# Antibody replacements against glutaconyl-CoA decarboxylase subunit gamma

Target, glutaconyl-CoA decarboxylase subunit gamma from Eubacteriales: MKSYRITVNGNVYDVTVEETTGNEAATATHPVSNAGSVEIKSSVPGKIIAVEVSQGQAVKAGDTVVILESMKMEIPVVAPQDGTIASIAVSQGNNVENGAVLATMN

Starting antibody Fv, with heavy (HC) and light (LC) chains each numbered sequentially: VH: QVQLVESGGGVVQPGRSLRLSCAASGFYVGFFNMHWVRQAPGKGLEWVAVIYAGDGKTYSVDSVKGRFTISRDNSKNTLFLQMNSLRAEDTAVYYCAKNKNVRPFDAGMNVWGQGTTVTVSS VL: QSVLTQPPSVSAAPGQKVTISCSGSSSNIGANDVSWYQQLPGTAPKLLIYDNNKRLSGIPDRFSGSKSGTSTTLGITGLQTGDEADYYCGTTDASTKAVVFGGGTKLTVL

This is the structural model for those sequences.
Amino acid sequence: MKSYRITVNGNVYDVTVEETTGNEAATATHPVSNAGSVEIKSSVPGKIIAVEVSQGQAVKAGDTVVILESMKMEIPVVAPQDGTIASIAVSQGNNVENGAVLATMN
Amino acid sequence: QVQLVESGGGVVQPGRSLRLSCAASGFYVGFFNMHWVRQAPGKGLEWVAVIYAGDGKTYSVDSVKGRFTISRDNSKNTLFLQMNSLRAEDTAVYYCAKNKNVRPFDAGMNVWGQGTTVTVSS
Amino acid sequence: QSVLTQPPSVSAAPGQKVTISCSGSSSNIGANDVSWYQQLPGTAPKLLIYDNNKRLSGIPDRFSGSKSGTSTTLGITGLQTGDEADYYCGTTDASTKAVVFGGGTKLTVL
């Protein structure tokens, strides 16, 4: 597994990639053409059990973006403000660390 | 495993009070929208109240406003319904339920308890 | 009278298809997403469909939901005797912020 920090048009993205033998990897990165200016981060380490939004989706503050599991507890990660989902950096099954960027929005 | 267990039901006289509890496991009650829903014998579902994730804002059905209060204790991971000035028409099975999504105005309750029975009779 | 209107009962033979309608208004079904619940006798309600047409994980694909304007429909194909239950639609009313349910539909599989 490799992690990259890339900059596109002044926006910084953190992505992860995994080489596969022809199957999609559980930790495959999501290529992002435009990152949003607002990062939606995990506050705890855990496993992604659901991604509740799609790229381009309008959201309101408090909408669930991701459900993760930490120490056998389901924890929602929500949009911090109204806006539009610009990128999604994770998939169901990914493990994330505290402070990982899960999605971005404008 | 995600689970809700209600308790505190019983038989009480009109005008009395009762407090229902709903113990949660597998998730934190403060992170999800939590509801009370009741069902009178032989009748359909009637929503009673919600407490929202985060700020804890509450709403309730008009017939219980001023009498019932939904609340939670995050340290005990428990939802409550304080029922004051009980009436015969409050007789029902009371369920607690958790929304699937955190967003407001969502009626998709994916986890329900088994219910606790409240009977209000003279 | 419930805010959302459902037929009080429907029936069909095993293997058949049934639909259950639910009618509301612009302030409820027209404004917010709809959910459908199954309640087997003596049990708590079980969520089948959320966000108008999405099945909860573990729900068979013979259950489907749709919404048009101020109405919503639950479809059940390949009816089984175990599908005999009460079915409820539910949504949130945007003006009162209350969750409202239909009056329920009793499905009989004959």
């Amino acid at each position: 597994m490799k992690s990259y920090r890339i900059t596109v048009n002044g926006n910084v993205y953190d992505v992860t990639v995994e080489e596969t033998t022809g199957n999609e990897a559980a930790t495959a990165t999501h290529p992002v053409s435009n990152a949003g200016s607002v990062e939606i981060k995990s506050s705890v380490p855990g496993k992604i059990i659901a991604v509740e939004v799609s790229q381009g989706q309008a959201v309101k503050a408090g909408d669930t973006v991701v459900i993760l599991e930490s120490m056998k507890m389901e924890i929602p990660v929500v949009a911090p403000q109204d806006g539009t989902i610009a990128s999604i950096a994770v998939s169901q099954g990914n493990n994330v660390e505290n402070g990982a960027v899960l999605a971005t929005m404008n | 495993q995600v689970q809700l267990v209600e308790s505190g039901g019983g038989v009480v006289q009109p005008g009395r009070s009762l407090r229902l509890s709903c113990a949660a496991s597998g998730f934190y009650v403060g992170f999800f929208n939590m509801h009370w829903v009741r069902q009178a014998p032989g009748k359909g579902l009637e929503w009673v109240a919600v407490i929202y994730a985060g700020d804890g804002k509450t709403y309730s059905v008009d017939s219980v406003k001023g009498r019932f209060t939904i609340s939670r204790d995050n340290s005990k991971n428990t939802l409550f319904l304080q029922m004051n000035s009980l009436r015969a028409e409050d007789t029902a099975v009371y369920y607690c339920a958790k929304n699937k999504n955190v967003r407001p105005f969502d009626a998709g309750m994916n986890v329900w308890g088994q219910g606790t029975t409240v009977t209000v009779s003279s | 009278q419930s805010v959302l209107t459902q037929p009080p009962s429907v029936s069909a033979a095993p293997g058949q298809k049934v639909t259950i309608s639910c009618s509301g208004s612009s302030s409820n079904i027209g404004a917010n997403d709809v959910s459908w619940y199954q309640q087997l006798p003596g049990t708590a309600p079980k969520l089948l469909i959320y966000d108008n047409n999405k099945r909860l994980s573990g729900i068979p694909d013979r259950f489907s939901g749709s919404k048009s304007g101020t109405s919503t429909t639950l479809g059940i194909t390949g009816l089984q005797t175990g599908d005999e239950a009460d079915y409820y639609c539910g949504t949130t009313d945007a003006s009162t912020k209350a969750v409202v349910f239909g009056g329920g539909t009793k499905l009989t599989v004959l």

All structures and binding effects here are computed predictions, not measurements.

## The CDR-H3 and CDR-H1 loops

Problem 1. Is any binding penalty predicted from HC R103Y, in CDR-H3?

Solution. Yes, a penalty. The arginine rests against target D63, whereas the tyrosine variant has no reliably modelled pose. A flexible, positive side chain probably suits this acidic loop residue better than a neutral ring does. The starting sequence remains the working design.

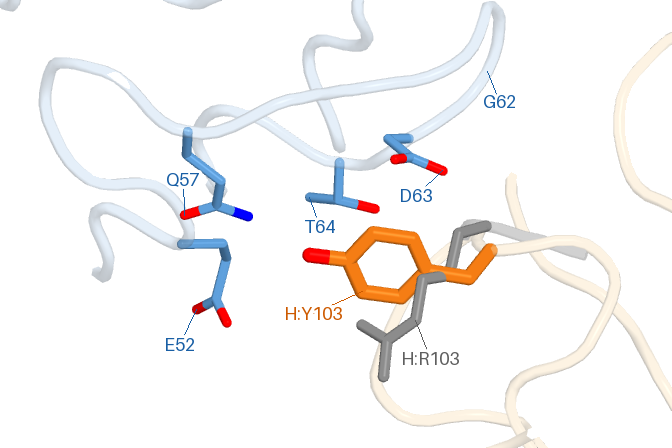
HC R103Y overlaid on the earlier pose, with the old side chain gray, the new one orange and target E52, Q57, G62, D63 and T64 blue. Here and below, any dashes link polar atoms that lie close in one sampled model; the discussion ignores those that don't recur across predictions.

Problem 2. Is HC Y28V, in CDR-H1, predicted to strengthen or weaken binding?

Solution. It is predicted to weaken it, and is dropped. The tyrosine covers M73 and I75, hydrophobic residues on a target strand. With valine the antibody's placement becomes uncertain, perhaps because a short, branched side chain cannot span that patch.

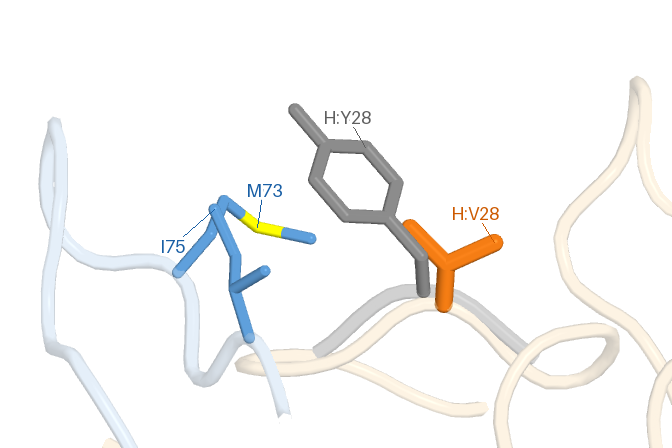
HC Y28V beside target M73 and I75.

Problem 3. Is HC R103H expected to undermine what the working design already does well?

Solution. Yes, it undermines predicted binding, so arginine stays. The complex can no longer be modelled with confidence. Histidine is shorter than arginine and mostly uncharged at neutral pH, so like tyrosine it may lack the reach or charge that suits target D63.

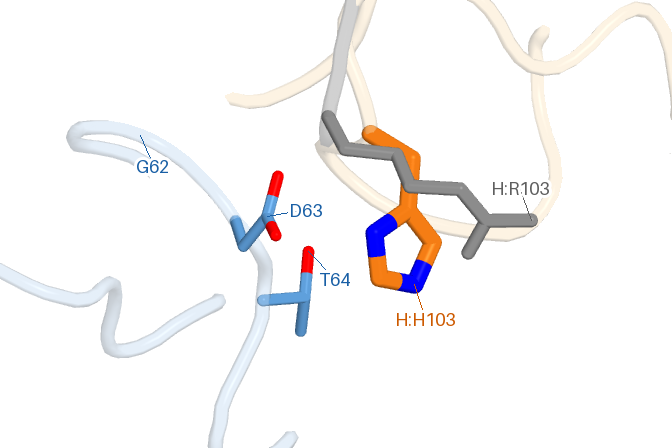
HC R103H overlaid on the earlier pose, near target G62, D63 and T64.

Problem 4. In predicted binding, is HC F31R, in CDR-H1, an improvement or a regression?

Solution. Neither; it performs on par and is not kept. Phenylalanine touches target I75 and P76, while arginine retains only P76. The antibody shifts: HC R103 gains a backbone hydrogen bond with target G62 and a salt bridge with D63, while HC F32 leaves target E74. These gains and losses may cancel.

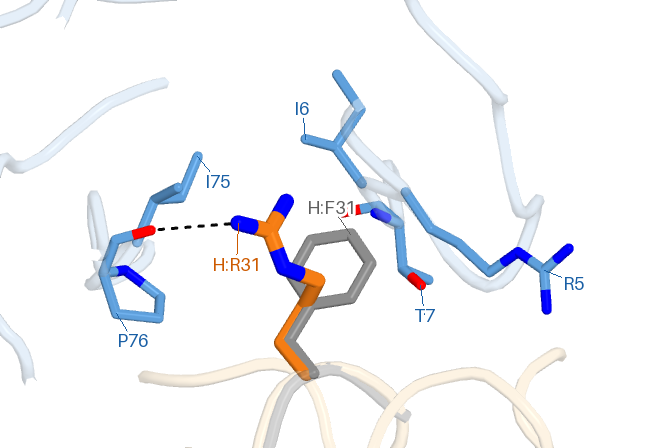
HC F31R with target R5, I6, T7, I75 and P76, the old binder overlaid on the new pose.

Problem 5. True or false: HC V102L, in CDR-H3, would boost predicted affinity.

Solution. False; predicted affinity stays level, and valine stays for the next round. Valine lies against target T64, P76 and V78, with a backbone hydrogen bond to T64. In a shifted pose, the longer leucine keeps V78 and bonds backbone to backbone with G62. HC N101 gains a hydrogen bond to the target T64 backbone, but HC F32 leaves target E74 and HC R103 meets the like charge of target K60. The trade appears even.

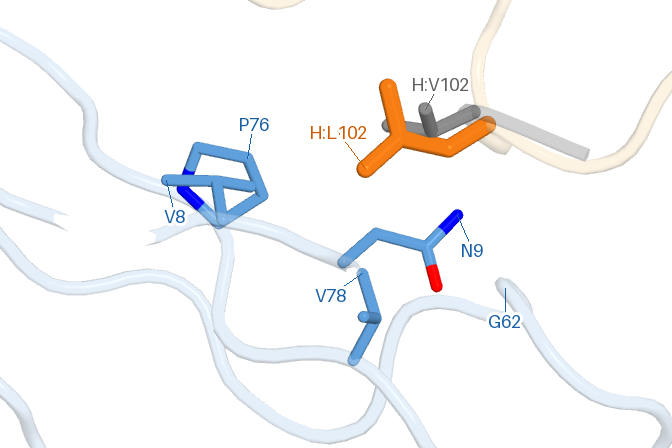
HC V102L with target V8, N9, G62, P76 and V78, the old binder overlaid on the new pose.

Problem 6. Does HC F27M, in CDR-H1, carry any predicted binding penalty?

Solution. None, and no bonus either. Both side chains only graze target M73 and E74, so exchanging one hydrophobic group for another probably matters little to the interface. Phenylalanine is retained.

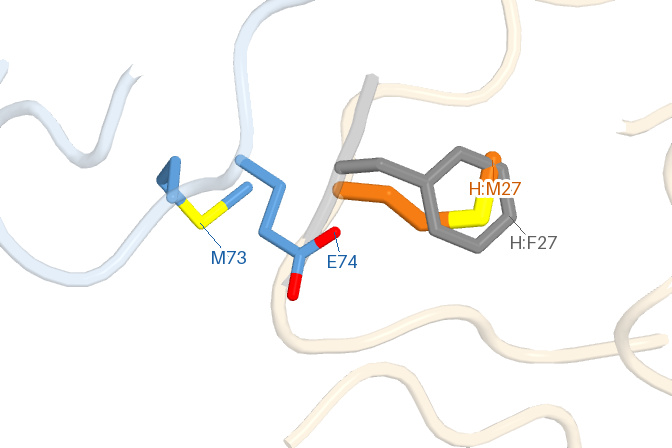
HC F27M with target M73 and E74, the old binder overlaid on the new pose.

## The acidic residues and the M73–P76 strand

Problem 7. Is HC P104R, in CDR-H3, predicted to strengthen or weaken binding?

Solution. It is predicted to weaken it, and proline stays. Proline makes only glancing contact with target D63, yet the arginine variant yields no dependable pose. Proline restricts the backbone, and its influence on loop shape may matter more than another positive charge near an aspartate.

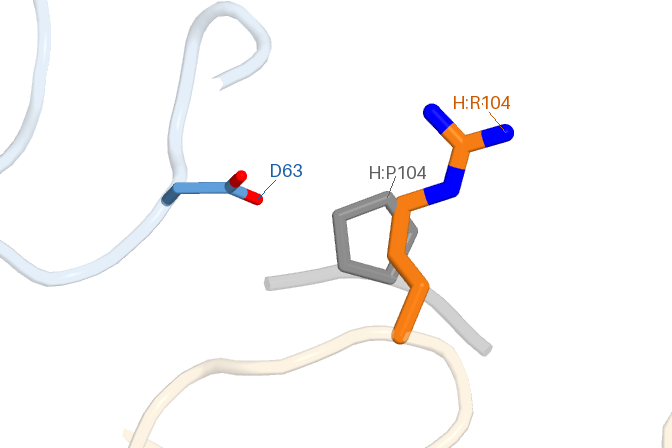
HC P104R beside target D63.

Problem 8. Does HC K100H, in CDR-H3, undermine the working design's predicted binding?

Solution. Yes, it undermines it. Lysine forms a salt bridge with target E52, and with histidine the binding arrangement is uncertain. A shorter, largely neutral side chain is unlikely to sustain that ion pair. Lysine is kept.

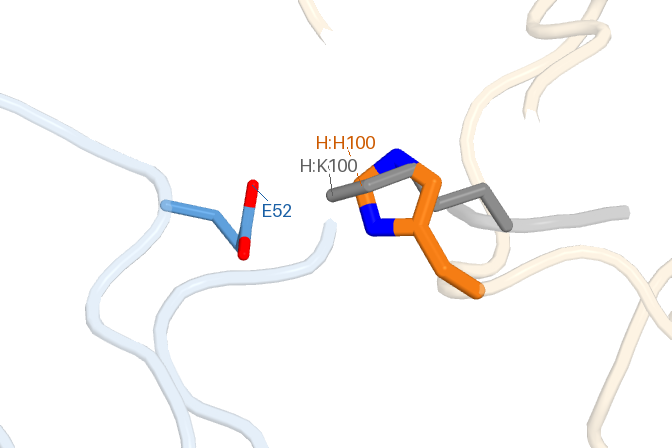
HC K100H beside target E52.

Problem 9. In modelled binding, is HC Y28L an improvement or a regression over the working design?

Solution. A regression, so tyrosine stays on target M73 and I75. Leucine is larger than valine but likewise gives no trustworthy pose. Together these replacements suggest that hydrophobicity alone is insufficient, and that the patch prefers tyrosine's broad ring.

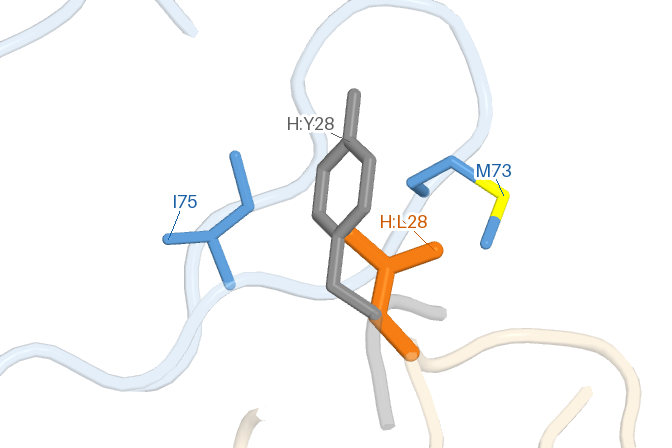
HC Y28L beside target M73 and I75.

Problem 10. True or false: HC K98R, at the base of CDR-H3, would boost computed affinity.

Solution. True, computed affinity goes up, and the variant becomes the working design. Lysine has no persistent target contact, whereas arginine forms a salt bridge with target E74. Both are positive, so the longer reach and forked tip of arginine probably make the difference.

The pose also moves. HC K100 and N101 gain hydrogen bonds to target T64, and HC V102 bonds backbone to backbone with target G62, while HC F32 loses its contact with E74. The benefit may include this resettling of the loop.

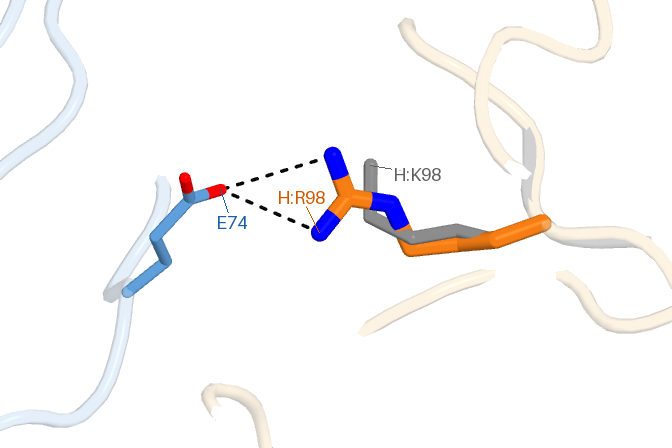
HC K98R with target E74, the old binder overlaid on the new pose.

## CDR-H1 and the neighbouring CDR-H2

Problem 11. Is any binding penalty expected from HC G30I, in CDR-H1?

Solution. None, and no bonus either. Neither residue holds a lasting contact with the target, so the added hydrophobic bulk seems tolerated but unused. The working design keeps glycine.

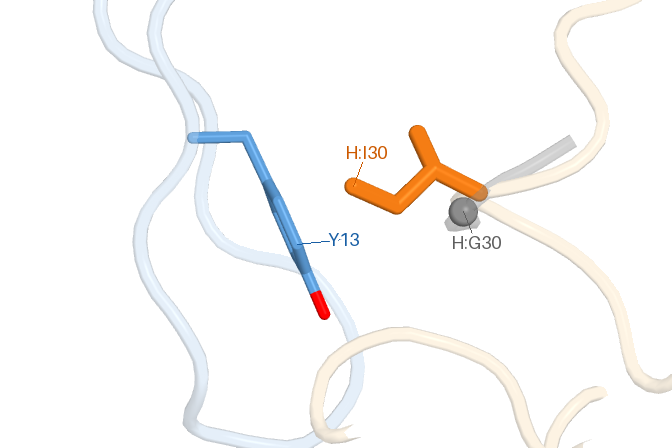
HC G30I shown with target Y13.

Problem 12. Is HC F32Y, in CDR-H1, predicted to strengthen or weaken binding?

Solution. It is predicted to strengthen it, and is carried forward alongside HC K98R. The ring still rests on target P76, and tyrosine adds a hydrogen bond to target E74. The likely advantage is that a hydroxyl reaches a polar partner without sacrificing the existing packing.

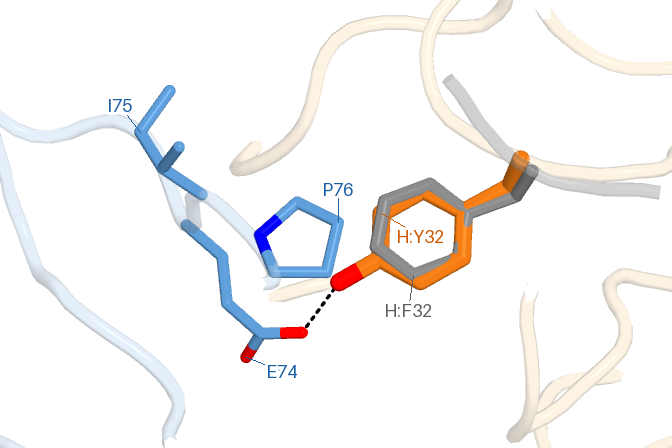
HC F32Y beside target E74, I75 and P76.

Problem 13. Is HC G30Y expected to undermine what the working design does well?

Solution. Yes, it undermines predicted binding and is discarded. Tyrosine reaches target Y13 where glycine has no stable partner, but HC F31 loses contact with target I75. Since isoleucine is tolerated here, losing glycine is unlikely to be the cause. The large ring may instead disturb the seating of its neighbours.

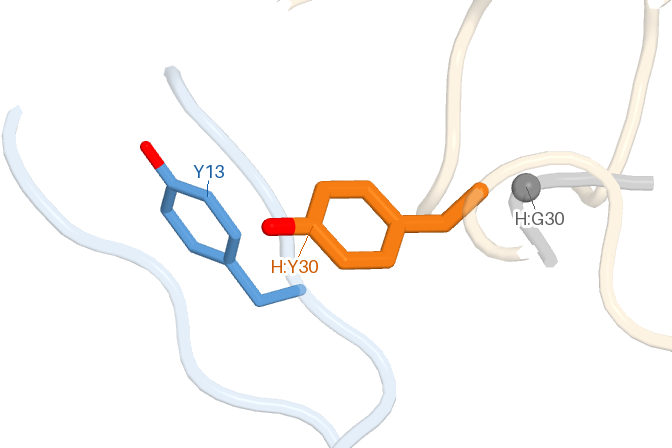
HC G30Y shown with target Y13.

Problem 14. For predicted binding, is HC G54A, in CDR-H2, an improvement or a regression?

Solution. Neither; it is on par, and glycine remains. This position makes no consistent target contact before or after, so the extra methyl group apparently has nothing to engage.

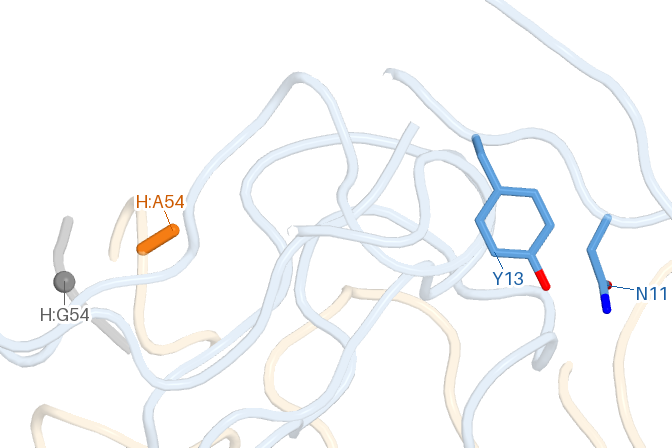
HC G54A shown with target N11 and Y13.

Problem 15. True or false: HC F31N would raise predicted affinity.

Solution. False; predicted affinity holds level, and phenylalanine stays. The small, polar asparagine keeps target P76 and gives up I75, as arginine does in round 4. This position's contact with I75 therefore looks dispensable, and its loss alone probably cannot explain round 13.

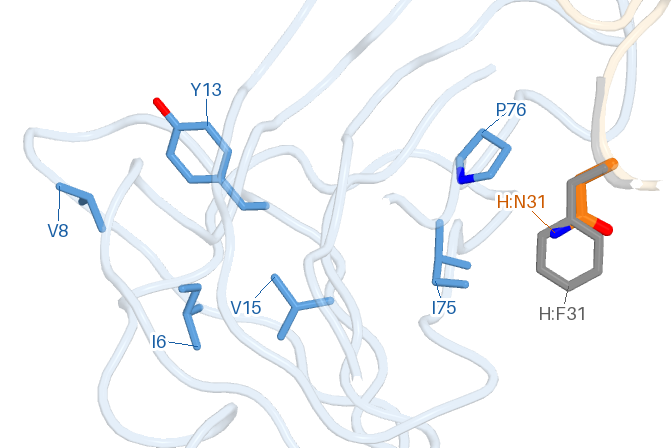
HC F31N with target I6, V8, Y13, V15, I75 and P76.

## The backbone contacts at target G62 and E74

Problem 16. Is there any predicted binding penalty from HC V102R?

Solution. None; it is a bonus, and the replacement joins the working design. Arginine preserves the backbone hydrogen bond with target G62 and the contact with V78, while trading packing against P76 for packing against G62. No salt bridge appears. A closer fit to the target loop may explain the gain, which leucine does not deliver in the earlier design.

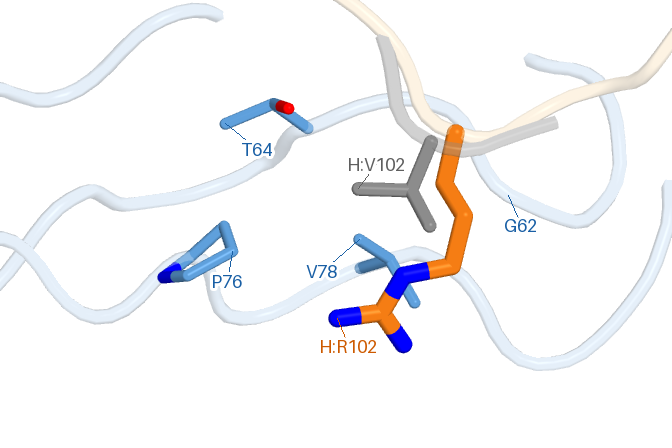
HC V102R beside target G62, T64, P76 and V78.

Problem 17. Is HC G26M, in CDR-H1, predicted to strengthen or weaken binding?

Solution. Neither; predicted binding stays about the same, and glycine is kept. The hydrogen bond with target E74 runs between backbones and survives the replacement. Methionine adds contact with target K72, but HC R103 stops resting on target D63, which may offset it.

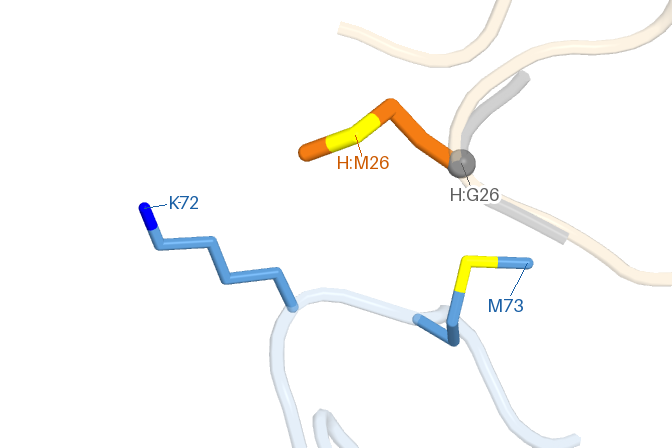
HC G26M beside target K72 and M73.

Problem 18. Does HC R102K undermine the working design's modelled binding?

Solution. Yes, it undermines it, so arginine stays. Lysine keeps the backbone bond with target G62 and the packing against G62 and V78, so the contacts do not explain the loss. Positive charge alone seems insufficient, and arginine's flat guanidinium group may matter.

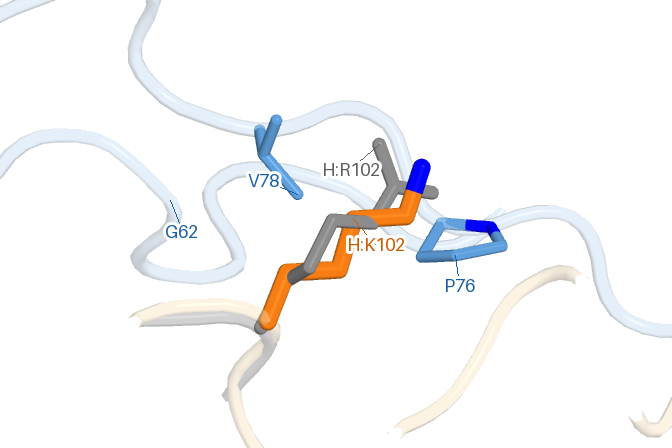
HC R102K beside target G62, P76 and V78.

## The whole interface

The best design carries HC F32Y/K98R/V102R. It is predicted to bind far better than the starting antibody, with a confidently modelled interface.

Final sequence: VH: QVQLVESGGGVVQPGRSLRLSCAASGFYVGFYNMHWVRQAPGKGLEWVAVIYAGDGKTYSVDSVKGRFTISRDNSKNTLFLQMNSLRAEDTAVYYCARNKNRRPFDAGMNVWGQGTTVTVSS VL: QSVLTQPPSVSAAPGQKVTISCSGSSSNIGANDVSWYQQLPGTAPKLLIYDNNKRLSGIPDRFSGSKSGTSTTLGITGLQTGDEADYYCGTTDASTKAVVFGGGTKLTVL

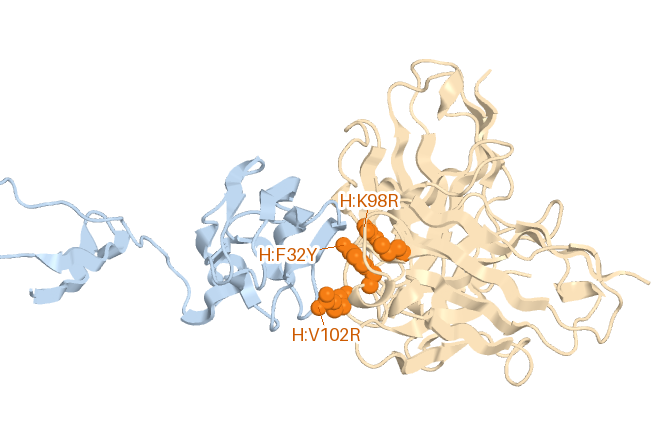
The final complex, with the target pale blue, the binder pale orange and the HC F32Y/K98R/V102R side chains as orange spheres.

Along the target's M73–P76 strand, the predictions favor tyrosine at HC 28 over M73 and I75, tyrosine at HC 32 on P76, and arginine at HC 98 paired with E74. The hydrogen bond from HC Y32 is absent from the final model, so it is less certain than the ring's packing. Target E74 also meets HC V2 and the backbone of HC G26. HC 31 accepts aromatic, polar or positive side chains, all touching target P76.

Around the target's K60–T64 loop, the predictions favor long, basic side chains and backbone hydrogen bonds. HC K100 pairs with target E52 and, like HC N101, bonds to T64. HC R102 fits against target G62 and V78, while HC R103 bonds to G62 and pairs with D63. LC D33 adds a salt bridge with target K60, and LC D51 sits near target D63, a possible repulsion that remains untested.

The predictions argue against valine or leucine at HC 28, tyrosine at HC 30, largely neutral rings at HC 100 or 103, lysine in place of HC R102, and arginine in place of HC P104.